Antibody substitutions against a plant O-methyltransferase dimerisation domain

A surface crowded with lysines and glutamates is awkward to bind, because each charge that gets buried gives up water and needs a polar partner in exchange. This site on a plant O-methyltransferase dimerisation domain-containing protein from lamiids posed that problem, with charges lying among leucines and valines across a helical patch and a loop between two strands.

Target: MGPSANIQLPTQAEEERNCTYAMQLMSSSVLPVVLHSTIQLDVFEILAKDKATKLSALEIVSHMPNCKNPDAATMLDRMLYVLASYSLLDCSVVKEENGVMKRVYVLGTM

Starting antibody Fv: VH: EVQLVESGGGLVQPGRSLKLSCLASGSTSGIGPMKWIRQAPGKGLEWVASIGPLGGGIYYADTVKGRFTISRDNARNTLYLQMTSLRSEDTALYYCAAGVLDENGFIRTFWGPGTVVTVSS VL: EIVLTQSPTTMAASPGEKVTLNCLASSSVEGITWYQQKSGASPKLWIYGTSDLASGVPNRFSGSGSGTSYSLAISSMEAEDVATYYCLHTDDNYLSTFGAGTKLELK

This is the structural model for those sequences.
Amino acid sequence: MGPSANIQLPTQAEEERNCTYAMQLMSSSVLPVVLHSTIQLDVFEILAKDKATKLSALEIVSHMPNCKNPDAATMLDRMLYVLASYSLLDCSVVKEENGVMKRVYVLGTM
Amino acid sequence: EVQLVESGGGLVQPGRSLKLSCLASGSTSGIGPMKWIRQAPGKGLEWVASIGPLGGGIYYADTVKGRFTISRDNARNTLYLQMTSLRSEDTALYYCAAGVLDENGFIRTFWGPGTVVTVSS
Amino acid sequence: EIVLTQSPTTMAASPGEKVTLNCLASSSVEGITWYQQKSGASPKLWIYGTSDLASGVPNRFSGSGSGTSYSLAISSMEAEDVATYYCLHTDDNYLSTFGAGTKLELK
């Protein structure tokens, strides 16, 4: 069995490769990073529970049991809007009884 | 149009438990968040608990936190309120309310007629 | 959490009189909803988004306000307007806060 990666500190050459990789990621299209993050957060699984039900970012975050970041819904809404701009989600605007407008999302046509 | 009907109210002694149900019928496909709201005799409206469209986002009034549990079964179109450690101040008419999204993007709240809970020795 | 204070607690008005009911929020809110409740009935949505009348609400009703101060007005009181009126705020987590209500009676 090979050694665990957690046992070693990176060498100078490994640090250089890691830095190069990070710079390549920062130069990448926003969509792949957003898609990877939303898959890791199970966003598509949450929306798939009922494909007819439209959810706000806050409602989606409410299904994430360990999400304690107070800005999570705002950050997720930005990512969902990117996905919607690529037609991976459908986005619409709804009006609450108090007059507030919010974005809601559902899976795109499959 | 959505119709809501509550059931499960009754007369109970302090410290006992009751479970309320609210059945939604009619055009139920647009039902989103649901709530329990109560009204003590001769008093105003008091929010009790809320639950999000798919069972997430559960919140309680401080007066009931730790004693009441809201839940929903969307397959049966039913909202529940499990009440424990009941007190005389929990005596009220309990309303079920649902937010329903219409074709115009407006969310409207529909109310049931309520079920009476009386907590008395 | 938001506290809504309604005033007056009870008001009586003659037919044709102008009526104004007030709702004061403990901190600034984006908007207020008003409900009408008649004796023995479930509450009905009356005014939403501070100033928009719900379907079927007579044009003699109006809503106004911003920040912490909101009101419901009736330009000319009618007998069918006898009810208790509640202001309501619901936040993003669907936590709802009701005012204590104003009971409007006919003189």

Nothing here was measured: the structures were predicted, and every effect on binding came from a computed assessment of their interfaces. Numbering is sequential along each chain. Antibody residues are marked heavy or light, and all others belong to the target.

In the starting model, heavy G105 and I107 in CDR-H3 paired their backbones with that of target K95. Target E97 was hydrogen bonded by heavy T109 and light T33, Y35 and G49, while CDR-H2 and CDR-L3 lay near target E59. Each candidate was built on the template, meaning the best design so far.

Light E30->F with light G31->N, both in CDR-L1, was predicted to be severely damaging. The glutamate had rested against target V100 and the glycine had grazed N98. The candidate could not be placed reliably on the target, so no new contacts were available to explain the result.

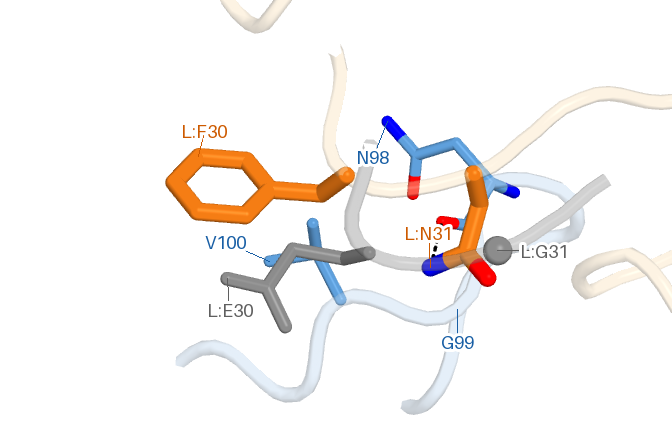
Light E30->F and G31->N beside target N98, G99 and V100, with old side chains in gray, new ones in orange and target residues in blue. The close-ups each come from a single predicted structure, whose polar contacts are dashed; the text goes by what most predictions agree on, which may be fewer bonds.

Heavy P53->N, heavy G56->Y and light G31->N together underperformed badly in silico. In CDR-H2, the proline had covered target L55 and E59, and the glycine had sat at the edge of S62 and H63. Again the binding geometry was uncertain. Sharing light G31->N with the previous candidate made that substitution a suspect, though it was never tested alone.

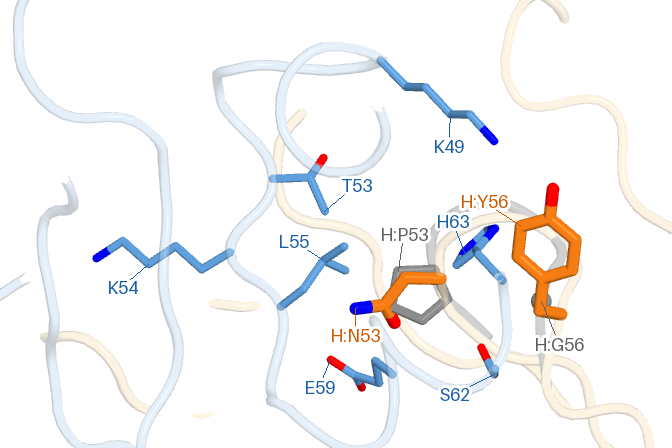
Heavy P53->N and G56->Y, laid onto the template's pose, near target L55, E59, S62 and H63.

Combining heavy G105->P, light Y48->F and light D52->E was predicted to impair binding greatly. No trustworthy complex emerged, leaving only chemical inference. Proline lacks an amide hydrogen and restricts the backbone, which may have disturbed the glycine's pairing with target K95. The light substitutions also altered a ring lying against target E97 and lengthened the salt bridge partner of K95.

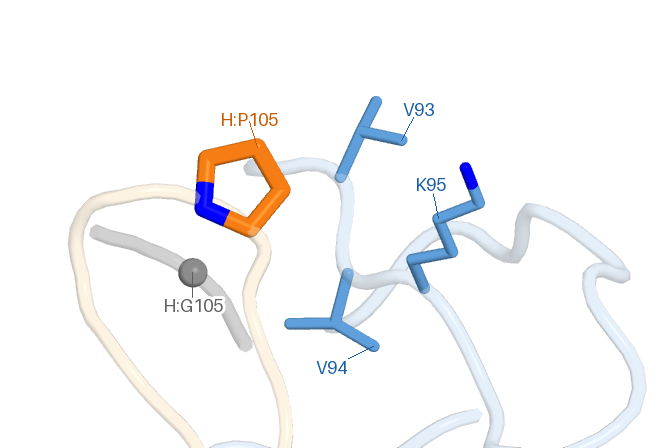
Heavy G105->P alongside target V93, V94 and K95.

Heavy I107->R with light D92->E was predicted to bind better. The arginine kept the isoleucine's backbone bond to target K95 and its contact with V94, and added a salt bridge to E96. That pairing plausibly outweighed the nearby positive charge of target K102. In CDR-L3, the longer glutamate settled against target L58, which aspartate had only brushed. Either could have contributed, and both entered the template.

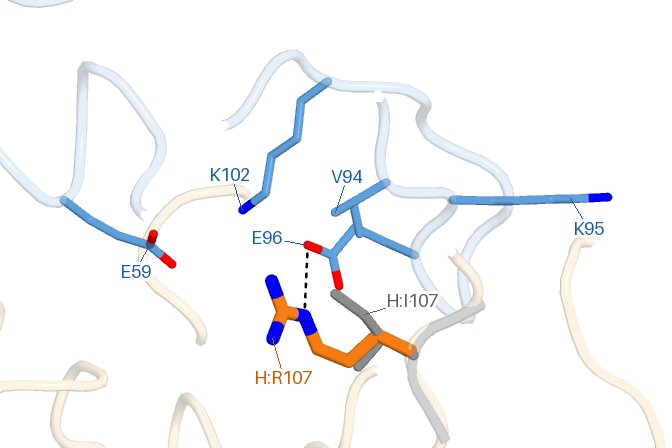
Heavy I107->R among target V94, K95, E96 and K102.

A candidate carrying heavy R107->T, light T90->V and light E92->Y was far inferior by the score. Threonine retained the backbone bond to target K95 but gave up V94 and the salt bridge to E96. The light positions kept their backbone bond to target N98 and their contact with L58, so losing the arginine was the likeliest cause.

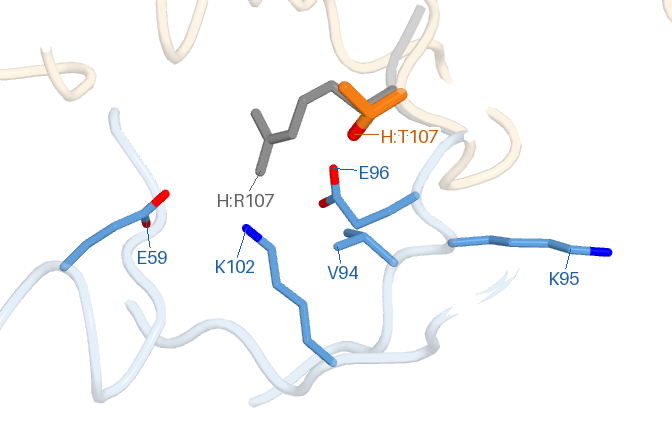
Heavy R107->T with target V94, K95, E96 and K102.

Heavy G56->A, light T33->S and light N93->H were jointly predicted to be advantageous. Alanine made fuller contact with target S62 and H63, as did histidine with L58. Serine lost the threonine's hydrogen bond to the target E97 backbone, and heavy G57 lost its bond to target S62. Closer packing on the helical patch seems to have compensated, and all three substitutions were carried forward.

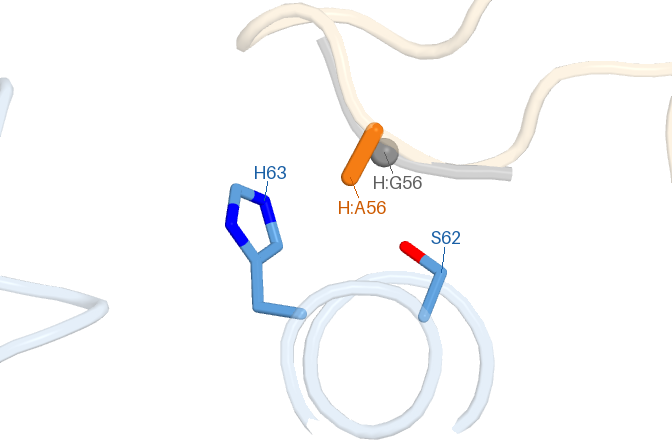
Heavy G56->A next to target S62 and H63.

With heavy L54->F and heavy T109->N, the antibody was predicted to bind worse. Phenylalanine kept the leucine's contacts with target T53, L55 and H63 and reached K49 and D50 as well. Asparagine preserved the hydrogen bonding to target E97 and pressed against it. The contacts did not explain the decline, a reminder that touching more surface need not help.

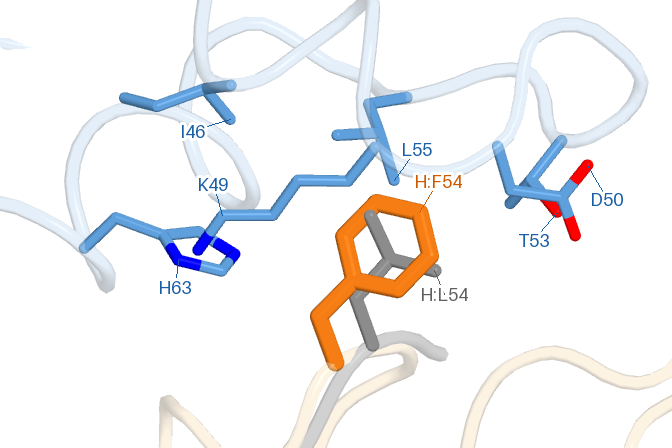
Heavy L54->F near target K49, D50, T53, L55 and H63.

Heavy R107->N plus light G49->Q underperformed the template by a wide margin in silico. The salt bridge to target E96 became a neutral hydrogen bond. In CDR-L2, glutamine kept the glycine's backbone bond and reached target G99 and the E96 backbone, but light D52 lost its salt bridge to target K95. The new contacts were probably a poor exchange for the charge pairs.

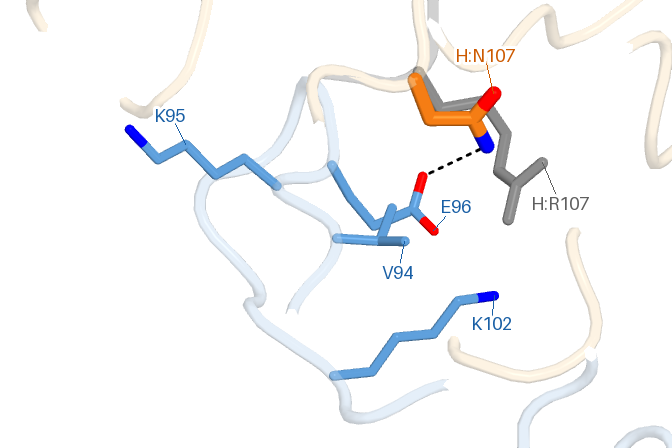
Heavy R107->N beside target V94, K95, E96 and K102.

Heavy F106->D, heavy T109->Y and light G31->T were predicted, as a set, to impair binding. Aspartate still touched target K95, as phenylalanine had, but tyrosine merely leaned on E97 where threonine had hydrogen bonded to it. Light T31 and S33 gained bonds to the target loop's backbone, while light E30 left target V100. Depriving the E97 carboxylate of a partner may have been the main cost.

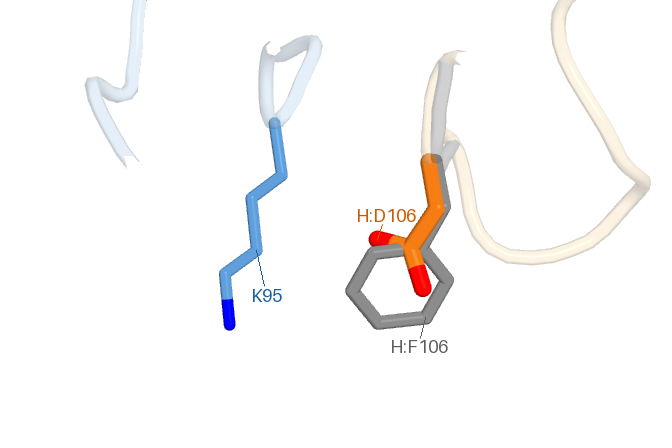
Heavy F106->D next to target K95.

The combination of heavy L54->Y, heavy G105->P and light S33->T was predicted to bind much worse. The antibody shifted on the target. Tyrosine lost the leucine's contact with target H63, proline exchanged the backbone bond to K95 for contact with V94, and heavy P53 came away from target L55 and E59. Gains elsewhere, including the threonine's restored bond to the E97 backbone, did not rescue it. Both candidates with this proline fared poorly, consistent with a need for an unhindered backbone there.

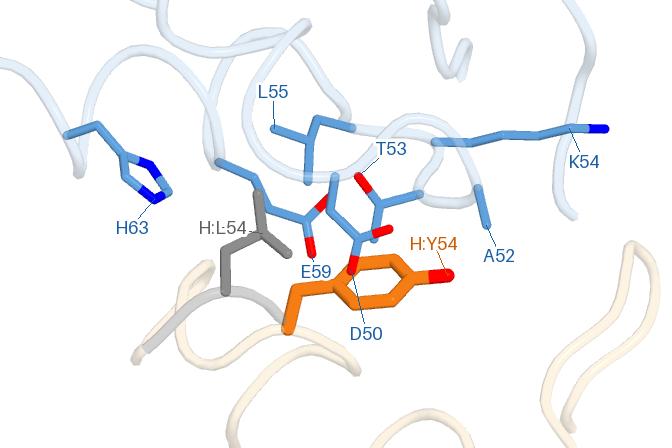
Heavy L54->Y among target D50, T53, L55 and H63.

Light Y48->L, G49->E and Y94->F gave a candidate that was inferior by the score. Leucine maintained contact with target E97, and the new glutamate formed a salt bridge to K95 while light D52 lost its own. Without the tyrosine hydroxyl, light F94 could not hydrogen bond to target E59 and K102 and made no lasting contact, a plausible source of the loss.

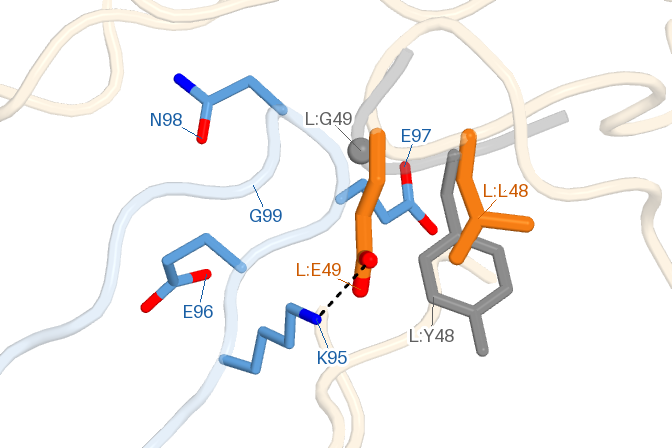
Light G49->E and Y48->L along target K95 through G99.

Heavy A56->K with heavy L101->T was predicted to be tolerated, with no clear gain, so the template stayed unchanged. Lysine lay against target S62 and H63 as alanine had, while threonine largely withdrew from the leucine's contact with V94. Unless their effects cancelled, both positions had some latitude.

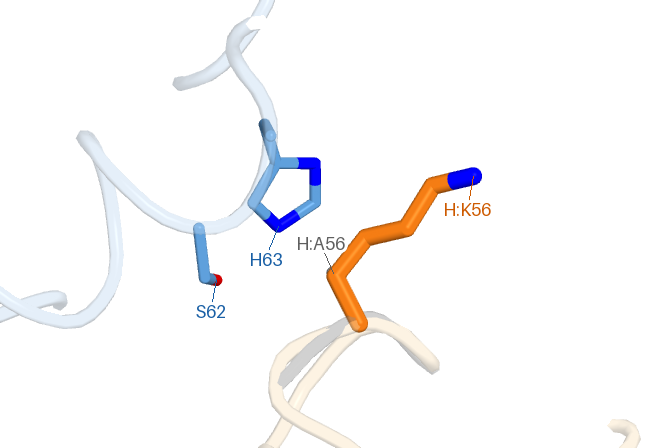
Heavy A56->K beside target S62 and H63.

Introducing heavy R107->H, heavy T109->I and light H93->V was predicted to be highly damaging. Histidine, usually neutral, offered target E96 a hydrogen bond in place of a salt bridge. Isoleucine put hydrocarbon against target E97 where threonine had supplied hydrogen bonds. Since valine still met target L58, poorer partnering of the two glutamates was the natural reading.

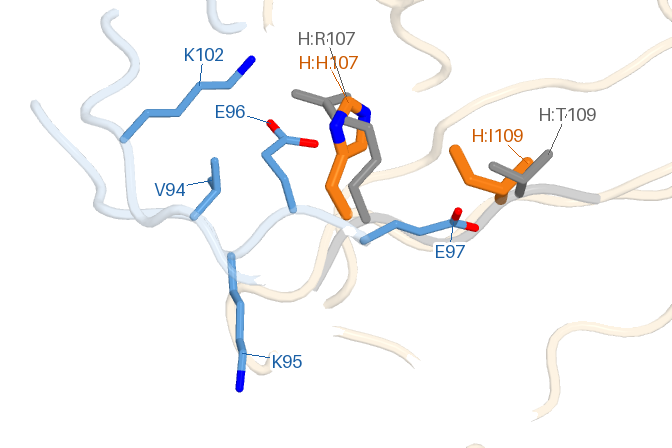
Heavy R107->H and T109->I with target K95, E96, E97 and K102.

Heavy G32->Q, heavy D102->L and light L95->R outperformed the template in silico and were kept. None of these positions made persistent target contact before or after. Nearby, however, heavy I31 in CDR-H1 gained contact with target D50 and a backbone hydrogen bond to T53. Heavy P53 moved from target E59 to T53, and heavy L54 left target T53 and L55. The benefit may have come indirectly through loop shape, and could not be assigned to any one substitution.

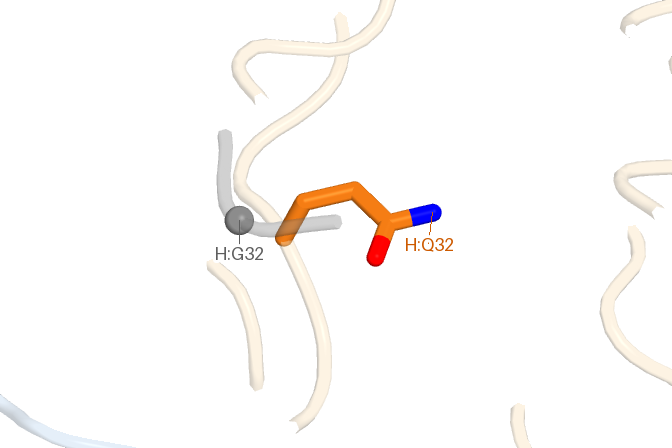
Heavy G32->Q, with no target residue close enough to be drawn.

Heavy L54->F, heavy R108->K and light Y48->W came out about level with the template in silico and were not adopted. Phenylalanine spread beyond target K49 and H63 onto I46, D50, T53 and L55. Lysine remained marginal to target E97, and tryptophan covered K95 and E97 as tyrosine had. Light D52 lost its salt bridge, suggesting that this pair was either dispensable or compensated here.

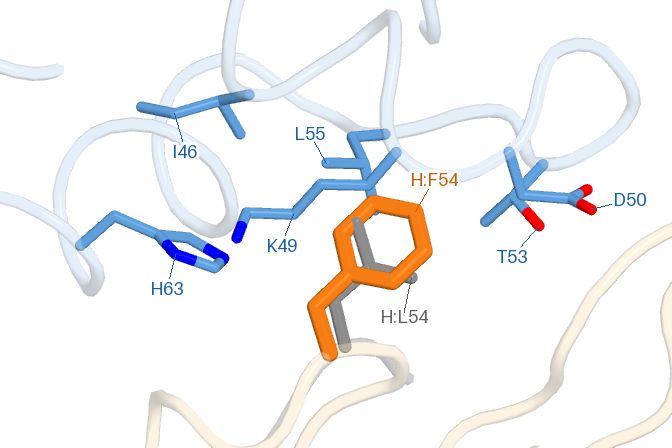
Heavy L54->F amid target I46, K49, D50, T53, L55 and H63.

For heavy L54->V, light E30->Y and light G49->L, the prediction was far worse binding. The shorter valine kept target H63 but lost K49, while tyrosine stayed on V100. Leucine kept the backbone bond to target E97 and pressed on K95, as light D52 lost its salt bridge and light Y48 left target E97. Every side chain tried in place of light G49 coincided with loss of that bridge, hinting at crowding.

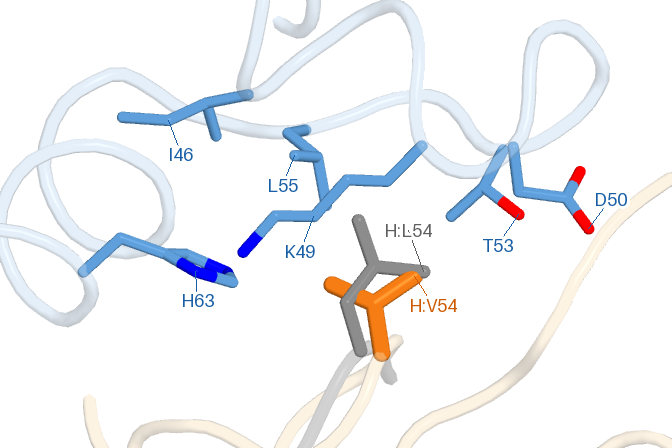
Heavy L54->V near target K49, T53, L55 and H63.

Heavy L54->A, light G31->A and light Y94->D were collectively much inferior by the score. Heavy A54 no longer reached target K49, and light A31 only skimmed target N98, like the glycine before it. Aspartate lost the tyrosine's bonds to target E59 and K102. As with phenylalanine at that position, the likely problem was the absence of a hydroxyl able to reach both charges.

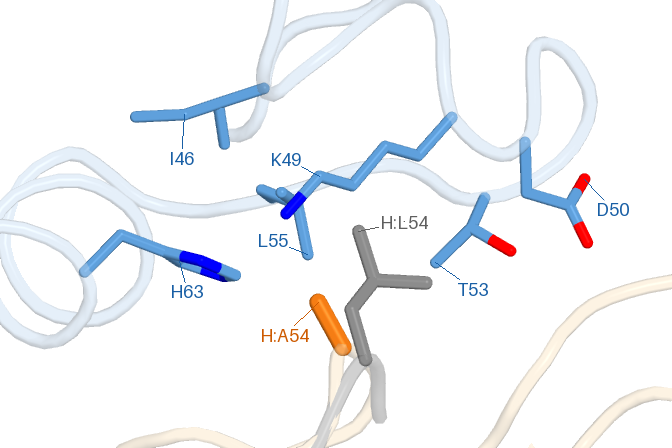
Heavy L54->A near target K49, T53, L55 and H63.

Heavy R107->T paired with light S33->T was predicted to impair binding sharply. Heavy T107 held the backbone bond to target K95 and touched E96, but could not form the salt bridge. Light T33 regained its bond to the target E97 backbone, while heavy I31 lost its hold on target D50 and T53. Every candidate that removed the arginine fell steeply, though each carried other substitutions too.

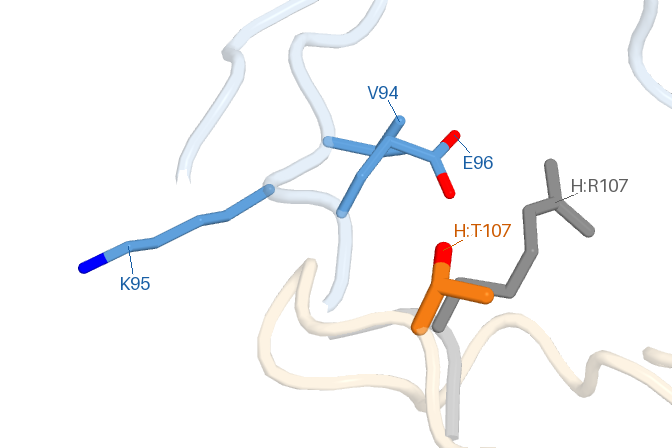
Heavy R107->T alongside target V94, K95 and E96.

The best design overall carried heavy G32->Q, G56->A, D102->L and I107->R with light T33->S, D92->E, N93->H and L95->R. It was predicted to bind far better than the starting antibody, and its interface was modelled with confidence.

Final design: VH: EVQLVESGGGLVQPGRSLKLSCLASGSTSGIQPMKWIRQAPGKGLEWVASIGPLGAGIYYADTVKGRFTISRDNARNTLYLQMTSLRSEDTALYYCAAGVLLENGFRRTFWGPGTVVTVSS VL: EIVLTQSPTTMAASPGEKVTLNCLASSSVEGISWYQQKSGASPKLWIYGTSDLASGVPNRFSGSGSGTSYSLAISSMEAEDVATYYCLHTDEHYRSTFGAGTKLELK

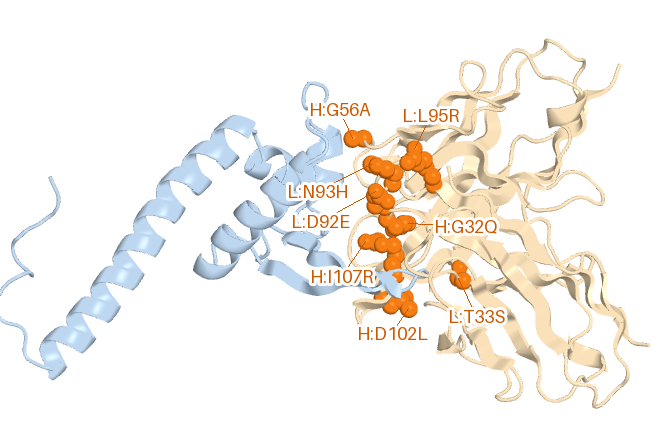
The whole final complex, with the target in pale blue, the antibody in pale orange and side chains that differ from the start as orange spheres.

Taken together, the predictions favored a binder that paired its backbone with target K95 and gave the surrounding charges suitable partners. That meant arginine at heavy 107 for target E96, hydroxyls at heavy T109 and light Y35 for target E97, and tyrosine at light 94 for target E59 and K102. On the helical patch, they favored leucine at heavy 54, alanine at heavy 56 (with lysine tolerated), and side chains at light 92 and 93 long enough to reach target L58. Extra aromatic bulk at heavy 54 brought no evident gain. With the caveat that substitutions always came in groups, the predictions argued against neutral residues at heavy 107, proline at heavy 105, bulky residues at heavy 109, shortening heavy L54, removing the hydroxyl of light Y94, and replacing the glycines at light 31 and 49 beside the target loop.